# Substitutions in a minibinder against nitrogen regulatory protein P-II

The target was nitrogen regulatory protein P-II from Alphaproteobacteria.

Target sequence: MQMFAKKRVEILIERALLKRLTDELVSAGVSGFSVVPLAAGRGQAGQWDSDGQIGDAAGMFALWCIVDPGRLDGLLEAVFAIVSRQVGLVSVSDVEVVRPERF

Starting minibinder, 80 residues: SLRMFLESILELLGLYDPEILEISEREKISEYTTVYAVEAYAVDEDGDEYYADVWIEITERDGEPVKMPWLSMDLFYLGN

Folding the sequences together gives this model.
Amino acid sequence: MQMFAKKRVEILIERALLKRLTDELVSAGVSGFSVVPLAAGRGQAGQWDSDGQIGDAAGMFALWCIVDPGRLDGLLEAVFAIVSRQVGLVSVSDVEVVRPERF
Amino acid sequence: SLRMFLESILELLGLYDPEILEISEREKISEYTTVYAVEAYAVDEDGDEYYADVWIEITERDGEPVKMPWLSMDLFYLGN
């Protein structure tokens, strides 16, 4: 079975910015991505969760997509313009995929 | 209901008016917990269409949910 080297870009982002992020991904030519709501977490800017506590921040989501390595720099520039440094996170992983035409 | 839960999650993503194409039971994890696969179309405020492939884990006892469903969703932009 042949495997293909790709990059997996994972983005943690607050609910309020999620649609803006997906619009930017589509504009950058990324038409497929996966989204999971996050239950809770803690970052440098403090604690957040999705339980609706008093004074709570918007819920957080994890979004990821798989892209060709040559597209990574352009994608990261677009994403960093949106992601809040205090509440968001962008990570990149090396992956191998079986069906490269889906990415 | 499964539809109402799906509508709520899609709304958080700015997606509305889901058209459900298929619901299938994929796996019973336990006596009380079942995983469903749902395929749907939805639209955003600008009328752009998305395809959603969703796996939803539902835990029920006596026909009633005992906790919030968990999900994983793949979204694909289709355009308008």

All structures and binding effects were computed rather than measured.

## Binder strands 3 and 4

The predicted affinity conferred by Phe76→Ala trailed that of the starting design, which remained the parent. The substitution removed an aromatic ring from strand 4. Neither design could be placed reliably on the target, so no contact explained the loss.

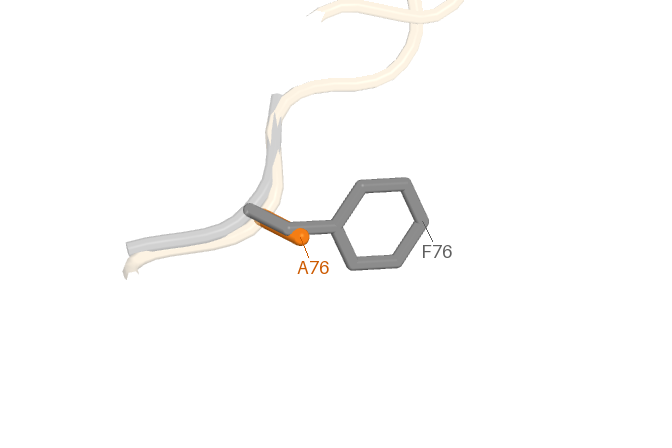
Phe76→Ala, with the parent overlaid on the mutant's pose and no target residue near enough to draw (close-ups show old side chains in gray, new ones in orange and target residues in blue). The close-ups each come from a single predicted structure, whose polar contacts are dashed; only those that persist from model to model count as bonds in the text.

With Leu75→Trp engineered into the binder, the target was expected to find it a looser partner. The bulkier side chain on strand 4 left the binding mode unresolved, and Leu75 stayed.

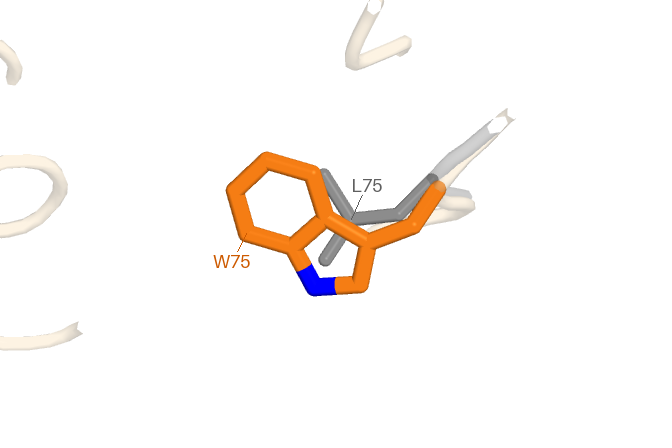
Leu75→Trp, with the parent overlaid on the mutant's pose and no target residue in range.

With Tyr50→Gln and Met73→Thr included, the binder was predicted to underperform the parent. Both put smaller, polar side chains on the strands, but without a trustworthy pose neither could be tied to the result. Both were dropped.

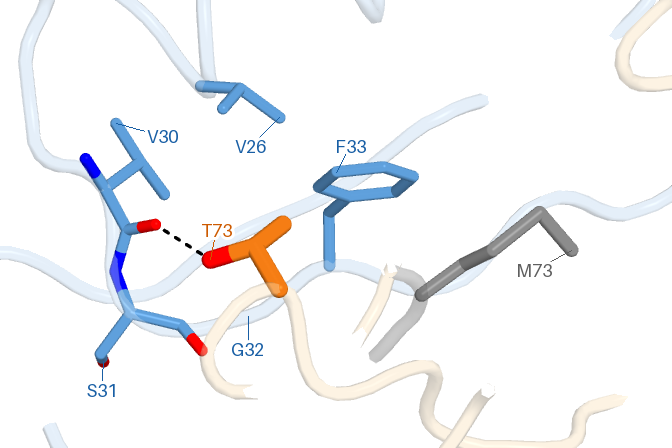
Met73→Thr near target Val26 and Val30 through Phe33, with the parent overlaid on the mutant's pose.

## Binder helix 1 and the strands

With Leu12→Met and Asp53→Glu, predicted binding went up sharply. A well-defined pose emerged, in which Met12 of helix 1 lay against target Arg15 and Phe61, while Glu53 of strand 3 formed a salt bridge with target Arg102. Flexible methionine may have fitted that surface better than branched leucine, and glutamate reaches farther than aspartate, but this mutant could not apportion the credit. It became the parent.

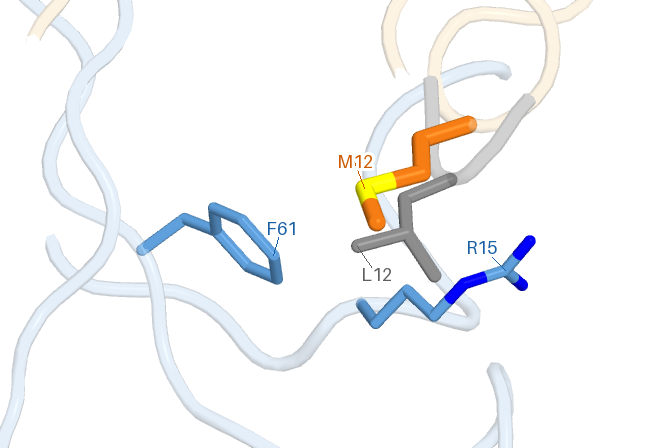
Leu12→Met beside target Arg15 and Phe61.

Leu13→Phe made the binder tighter than the parent in the prediction. Leucine had met only target Leu18, whereas the ring also reached target Thr22 and Val35, probably covering this largely nonpolar patch more fully. Elsewhere, binder Asp44 lost both its salt bridge to target Lys19 and its unfavorable closeness to target Asp23. The bridge from Glu53 to target Arg102 also disappeared, so it seemed dispensable. Phe13 was carried forward.

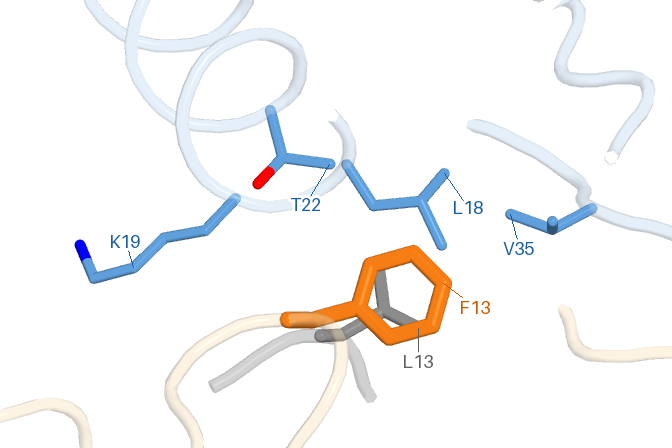
Leu13→Phe among target Leu18, Lys19, Thr22 and Val35.

Computed binding strength for the Leu75→Met mutant was far lower than for the parent. Leu75 had rested on target Phe33 and shared a backbone hydrogen bond with it, pairing strand 4 with a target strand. With methionine the binder had no dependable placement, suggesting that the branched leucine helped seat this pairing. Leu75 was kept.

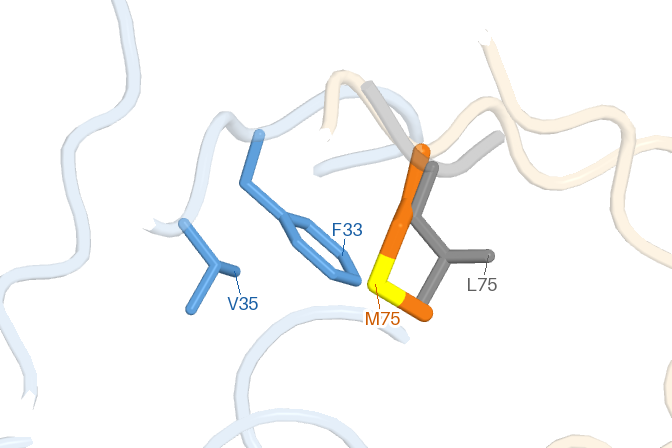
Leu75→Met beside target Phe33 and Val35.

The modelled affinity conferred by the reversions Met12→Leu and Phe13→Leu fell far behind the parent's. Leu12 still met target Arg15 and Phe61 but exchanged target Leu18 for Gly55, and Leu13 no longer reached target Thr22 or Val35. Binder Trp70 also came away from target Val35 and Phe61. The Asp44 and Glu53 salt bridges returned, as did the approach of Asp44 to the like-charged target Asp23. Those bridges apparently could not replace the nonpolar packing, and the parent stood.

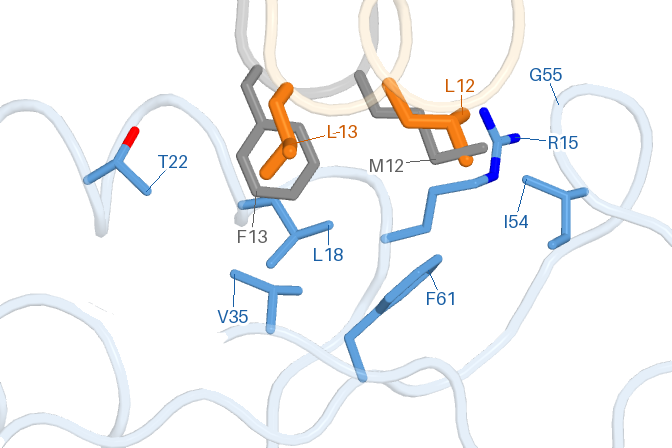
Met12→Leu and Phe13→Leu with target Arg15, Leu18, Thr22, Val35, Gly55 and Phe61.

Once Leu75→Met and Tyr77→His were introduced, the target was predicted to find the binder a much looser partner. In the parent, Tyr77 lay against target Val26 and Ser31, and its backbone hydrogen bond to that serine extended the pairing made by Leu75. The mutant could not be positioned with confidence and was discarded. Because Leu75→Met alone had done the same, the effect of histidine remained unknown.

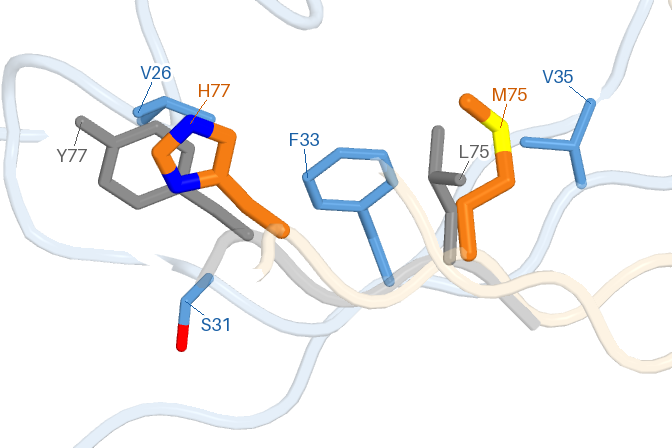
Leu75→Met and Tyr77→His with target Val26, Ser31, Phe33 and Val35.

As long as Pro69→Lys was included, the binder was expected to outbind the parent. Neither residue held a persistent contact with the target, so contacts did not explain the gain. Proline lacks a backbone amide hydrogen and often distorts strands, and replacing it may have regularized strand 4. Lys69 joined the parent.

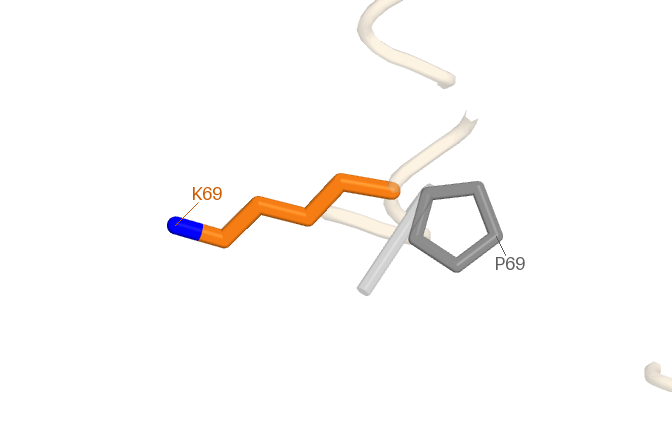
Pro69→Lys, with no target residue close enough to show.

With Phe13→Trp, computed binding went down steeply. Tryptophan touched the same target residues as phenylalanine (Leu18, Thr22 and Val35), and binder Met73 even gained packing against target Val35. The contacts alone therefore did not account for the drop, though the larger indole may have fitted the patch poorly. Phe13 stayed.

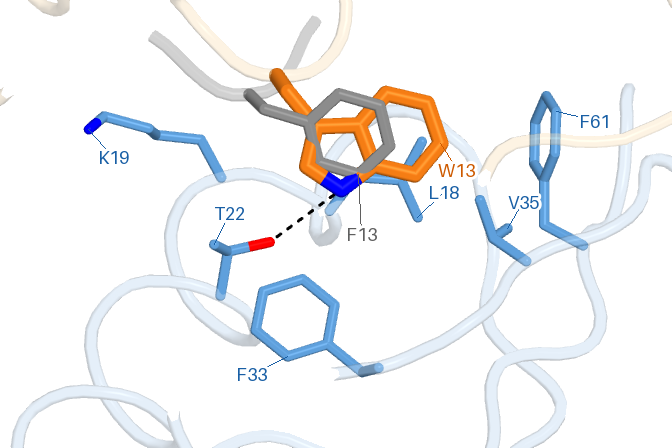
Phe13→Trp among target Leu18, Lys19, Thr22, Phe33, Val35 and Phe61.

Met73→Thr made the modelled binder looser than the parent. Both residues formed the same backbone hydrogen bond with target Val35, leaving no obvious cause. The longer, less polar methionine perhaps sheltered the strand pairing better, and it was retained.

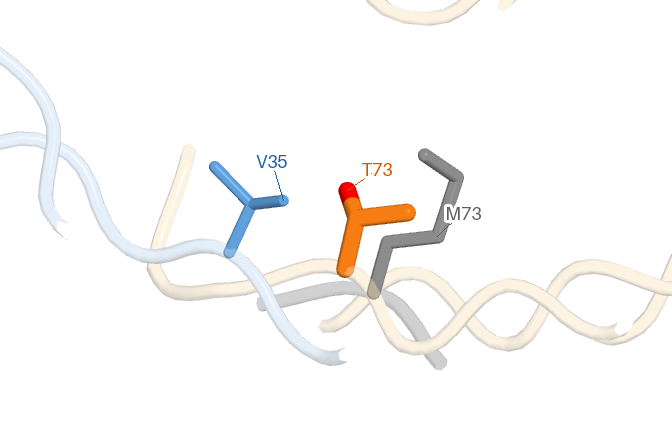
Met73→Thr beside target Val35.

Predicted binding strength for the mutant carrying Met12→Ala and Gly14→Trp was much lower than for the parent. Met12 had nestled against target Arg15, Leu18 and Phe61, whereas alanine only grazed the arginine. In the adjoining loop, Gly14 had scarcely reached target Lys19, and tryptophan now leaned on both that lysine and target Arg15. Binder Asp44 regained its bridge to target Lys19, but Phe13 lost target Thr22. The new loop contacts seemed a poor trade for those of the helix, although the substitutions were not separated. Neither was kept.

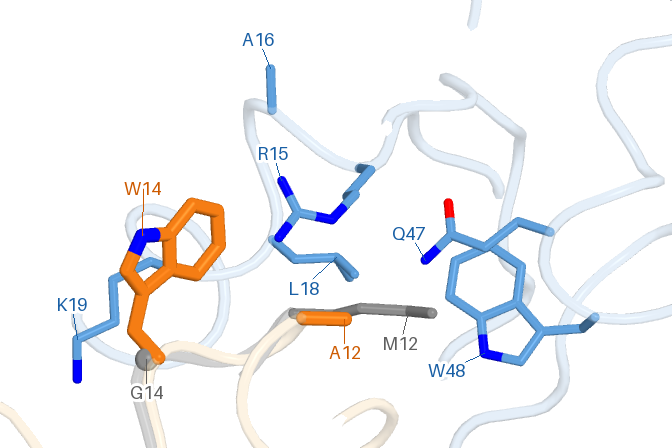
Met12→Ala and Gly14→Trp near target Arg15, Leu18, Lys19 and Trp48, with the parent overlaid on the mutant's pose.

## Around the target strand at Ser31 to Ser34

The predicted affinity conferred by Phe76→Gln roughly equalled the parent's. The ring had lain over target Gly32, while glutamine rested against target Ser31 and hydrogen-bonded to its backbone and side chain. Polar contacts apparently made up for the lost aromatic packing. With no clear gain, Phe76 remained.

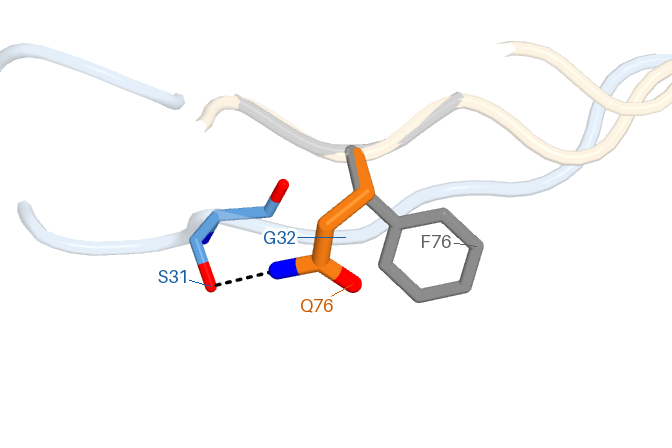
Phe76→Gln beside target Ser31 and Gly32.

With Asp74→Ala and Leu75→Phe built in, the binder was expected to be a looser partner for the target. Alanine gave up the hydrogen bond from Asp74 to target Ser34 and only brushed target Phe33 and Ser34. Phe75 preserved the backbone bond and packing with target Phe33 and also reached target Thr22, while binder Met73 settled against target Val35. The missing hydrogen bond, the bulkier ring or both could have been responsible. The parent was unchanged.

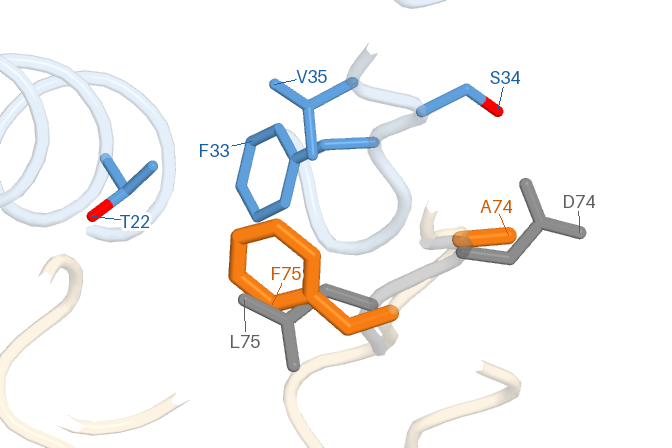
Asp74→Ala and Leu75→Phe with target Thr22, Phe33, Ser34 and Val35.

With Tyr50→Val included, the binder was predicted to underperform the parent by a wide margin. Tyr50 on strand 3 had made only glancing contact with target Asp23, Val26 and Phe33, yet the mutant had no well-defined pose. Such light contacts hardly explained the loss. The tyrosine may have supported the binder's own fold or the rim of the interface, and it was kept.

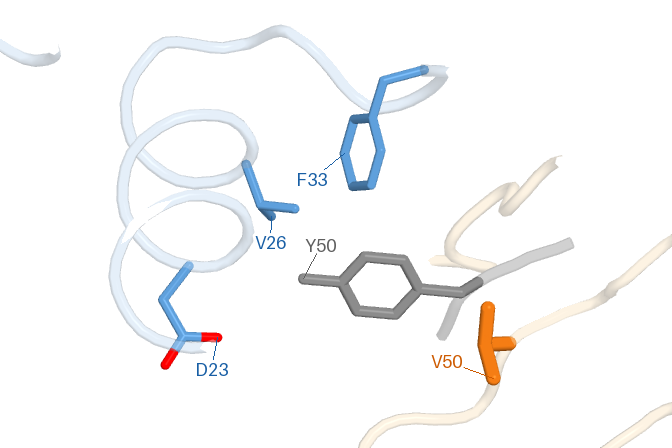
Tyr50→Val near target Asp23, Val26 and Phe33.

With Leu75→Arg, modelled binding dropped sharply. Leucine's packing and backbone bond with target Phe33 gave way to an uncertain placement. A long, charged side chain probably suited this nonpolar site poorly, though the similar result with methionine suggested that shape mattered too. Leu75 again stayed.

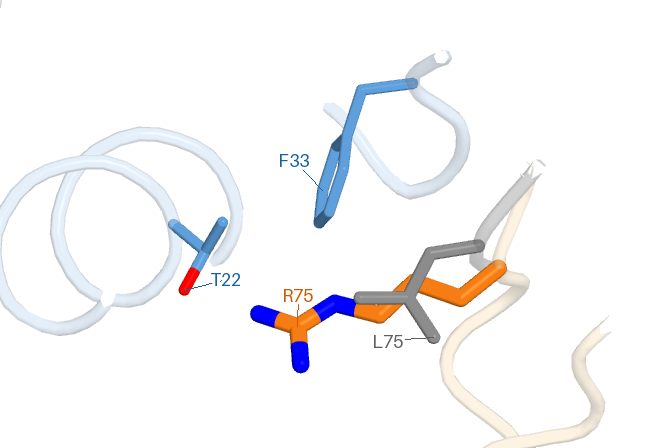
Leu75→Arg near target Thr22 and Phe33, with the mutant overlaid on the parent's pose.

## Around target Leu18 and Val35

Phe13→Val was predicted to make the binder looser than the parent. Valine kept target Leu18 and Thr22 but fell short of target Val35, against which binder Met73 now packed. Binder Met12 also lost target Leu18. The smaller side chain seemed unable to span the target's helix and strand, and it was not adopted.

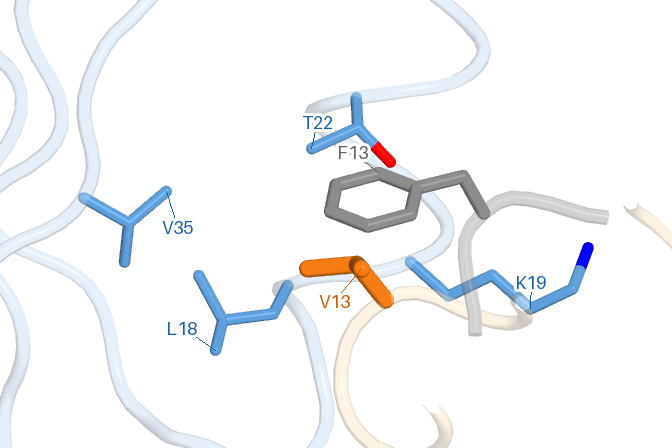
Phe13→Val among target Leu18, Lys19, Thr22 and Val35.

Computed binding strength for the Phe13→Ile and Ser72→Val mutant was far below the parent's. Isoleucine retained only target Leu18, which binder Met12 again lost. Ser72 had skimmed target Val35, Val36 and Pro37, and valine made firmer contact with target Val36. Binder Asp44 once more bridged to target Lys19 while approaching target Asp23. Reduced packing at position 13 was a plausible cause, given the leucine and valine results there, but Val72 was never tested alone. Both were set aside.

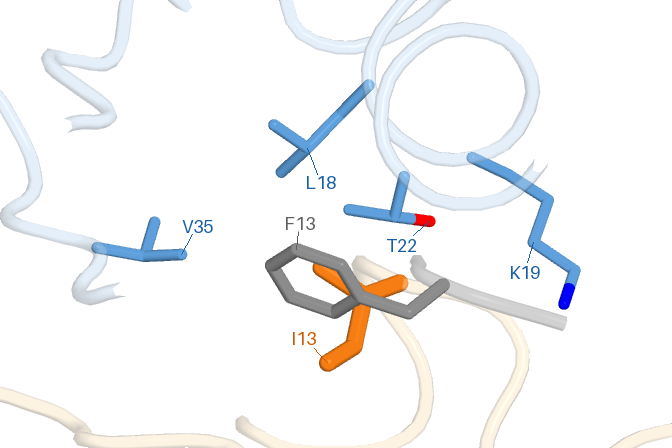
Phe13→Ile among target Leu18, Lys19, Thr22 and Val35.

The expected affinity conferred by Met73→Glu trailed far behind the parent's. Met73 had shared a backbone hydrogen bond with target Val35, and the mutant could not be placed reliably. Together with the milder loss for threonine, this suggested that polarity, and especially negative charge, was unwelcome beside the paired strands. Met73 was retained.

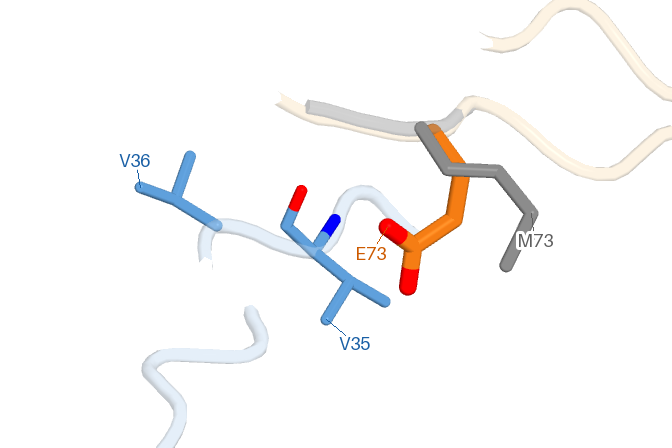
Met73→Glu near target Val35 and Val36, with the mutant overlaid on the parent's pose.

## The whole interface

The best design carried Leu12→Met, Leu13→Phe, Asp53→Glu and Pro69→Lys. It had a confidently modelled interface and was predicted to bind far better than the starting design.

Final sequence: SLRMFLESILEMFGLYDPEILEISEREKISEYTTVYAVEAYAVDEDGDEYYAEVWIEITERDGEPVKMKWLSMDLFYLGN

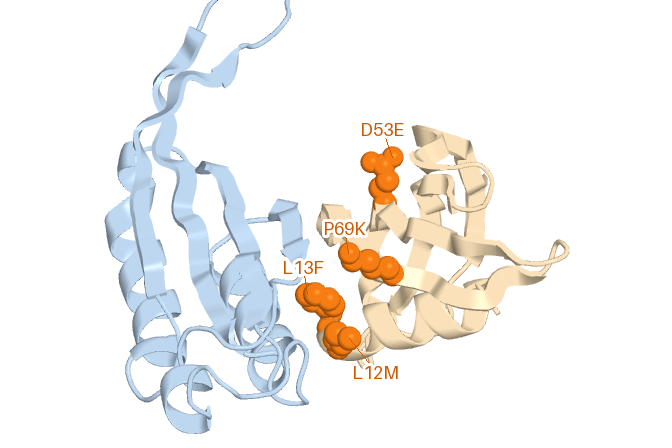
The final complex, with the target in pale blue, the binder in pale orange and the side chains that differ from the start as orange spheres.

The predictions favored a binder that combined nonpolar packing from helix 1 with strand pairing from strand 4. On the helix, they favored flexible methionine at position 12, against target Arg15, Leu18 and Phe61. At position 13 they favored phenylalanine, which spanned target Leu18, Thr22 and Val35, over both smaller aliphatic residues and the larger tryptophan.

On strand 4, the backbones of Met73, Leu75 and Tyr77 paired with target Val35, Phe33 and Ser31, respectively. Side chains still mattered, with nonpolar methionine preferred at 73 and leucine at 75. Binder Trp70 covered target Val35, Pro37 and Phe61, and Asp74 hydrogen-bonded to target Ser34, although positions 70, 74 and 77 were never varied alone. Position 76 accepted either phenylalanine or glutamine. Away from the main contacts, lysine was favored over proline at 69, and tyrosine over valine at 50.

The predictions argued against glutamate or threonine at 73, longer or bulkier residues at 75, and giving up the helix's nonpolar packing in exchange for peripheral salt bridges.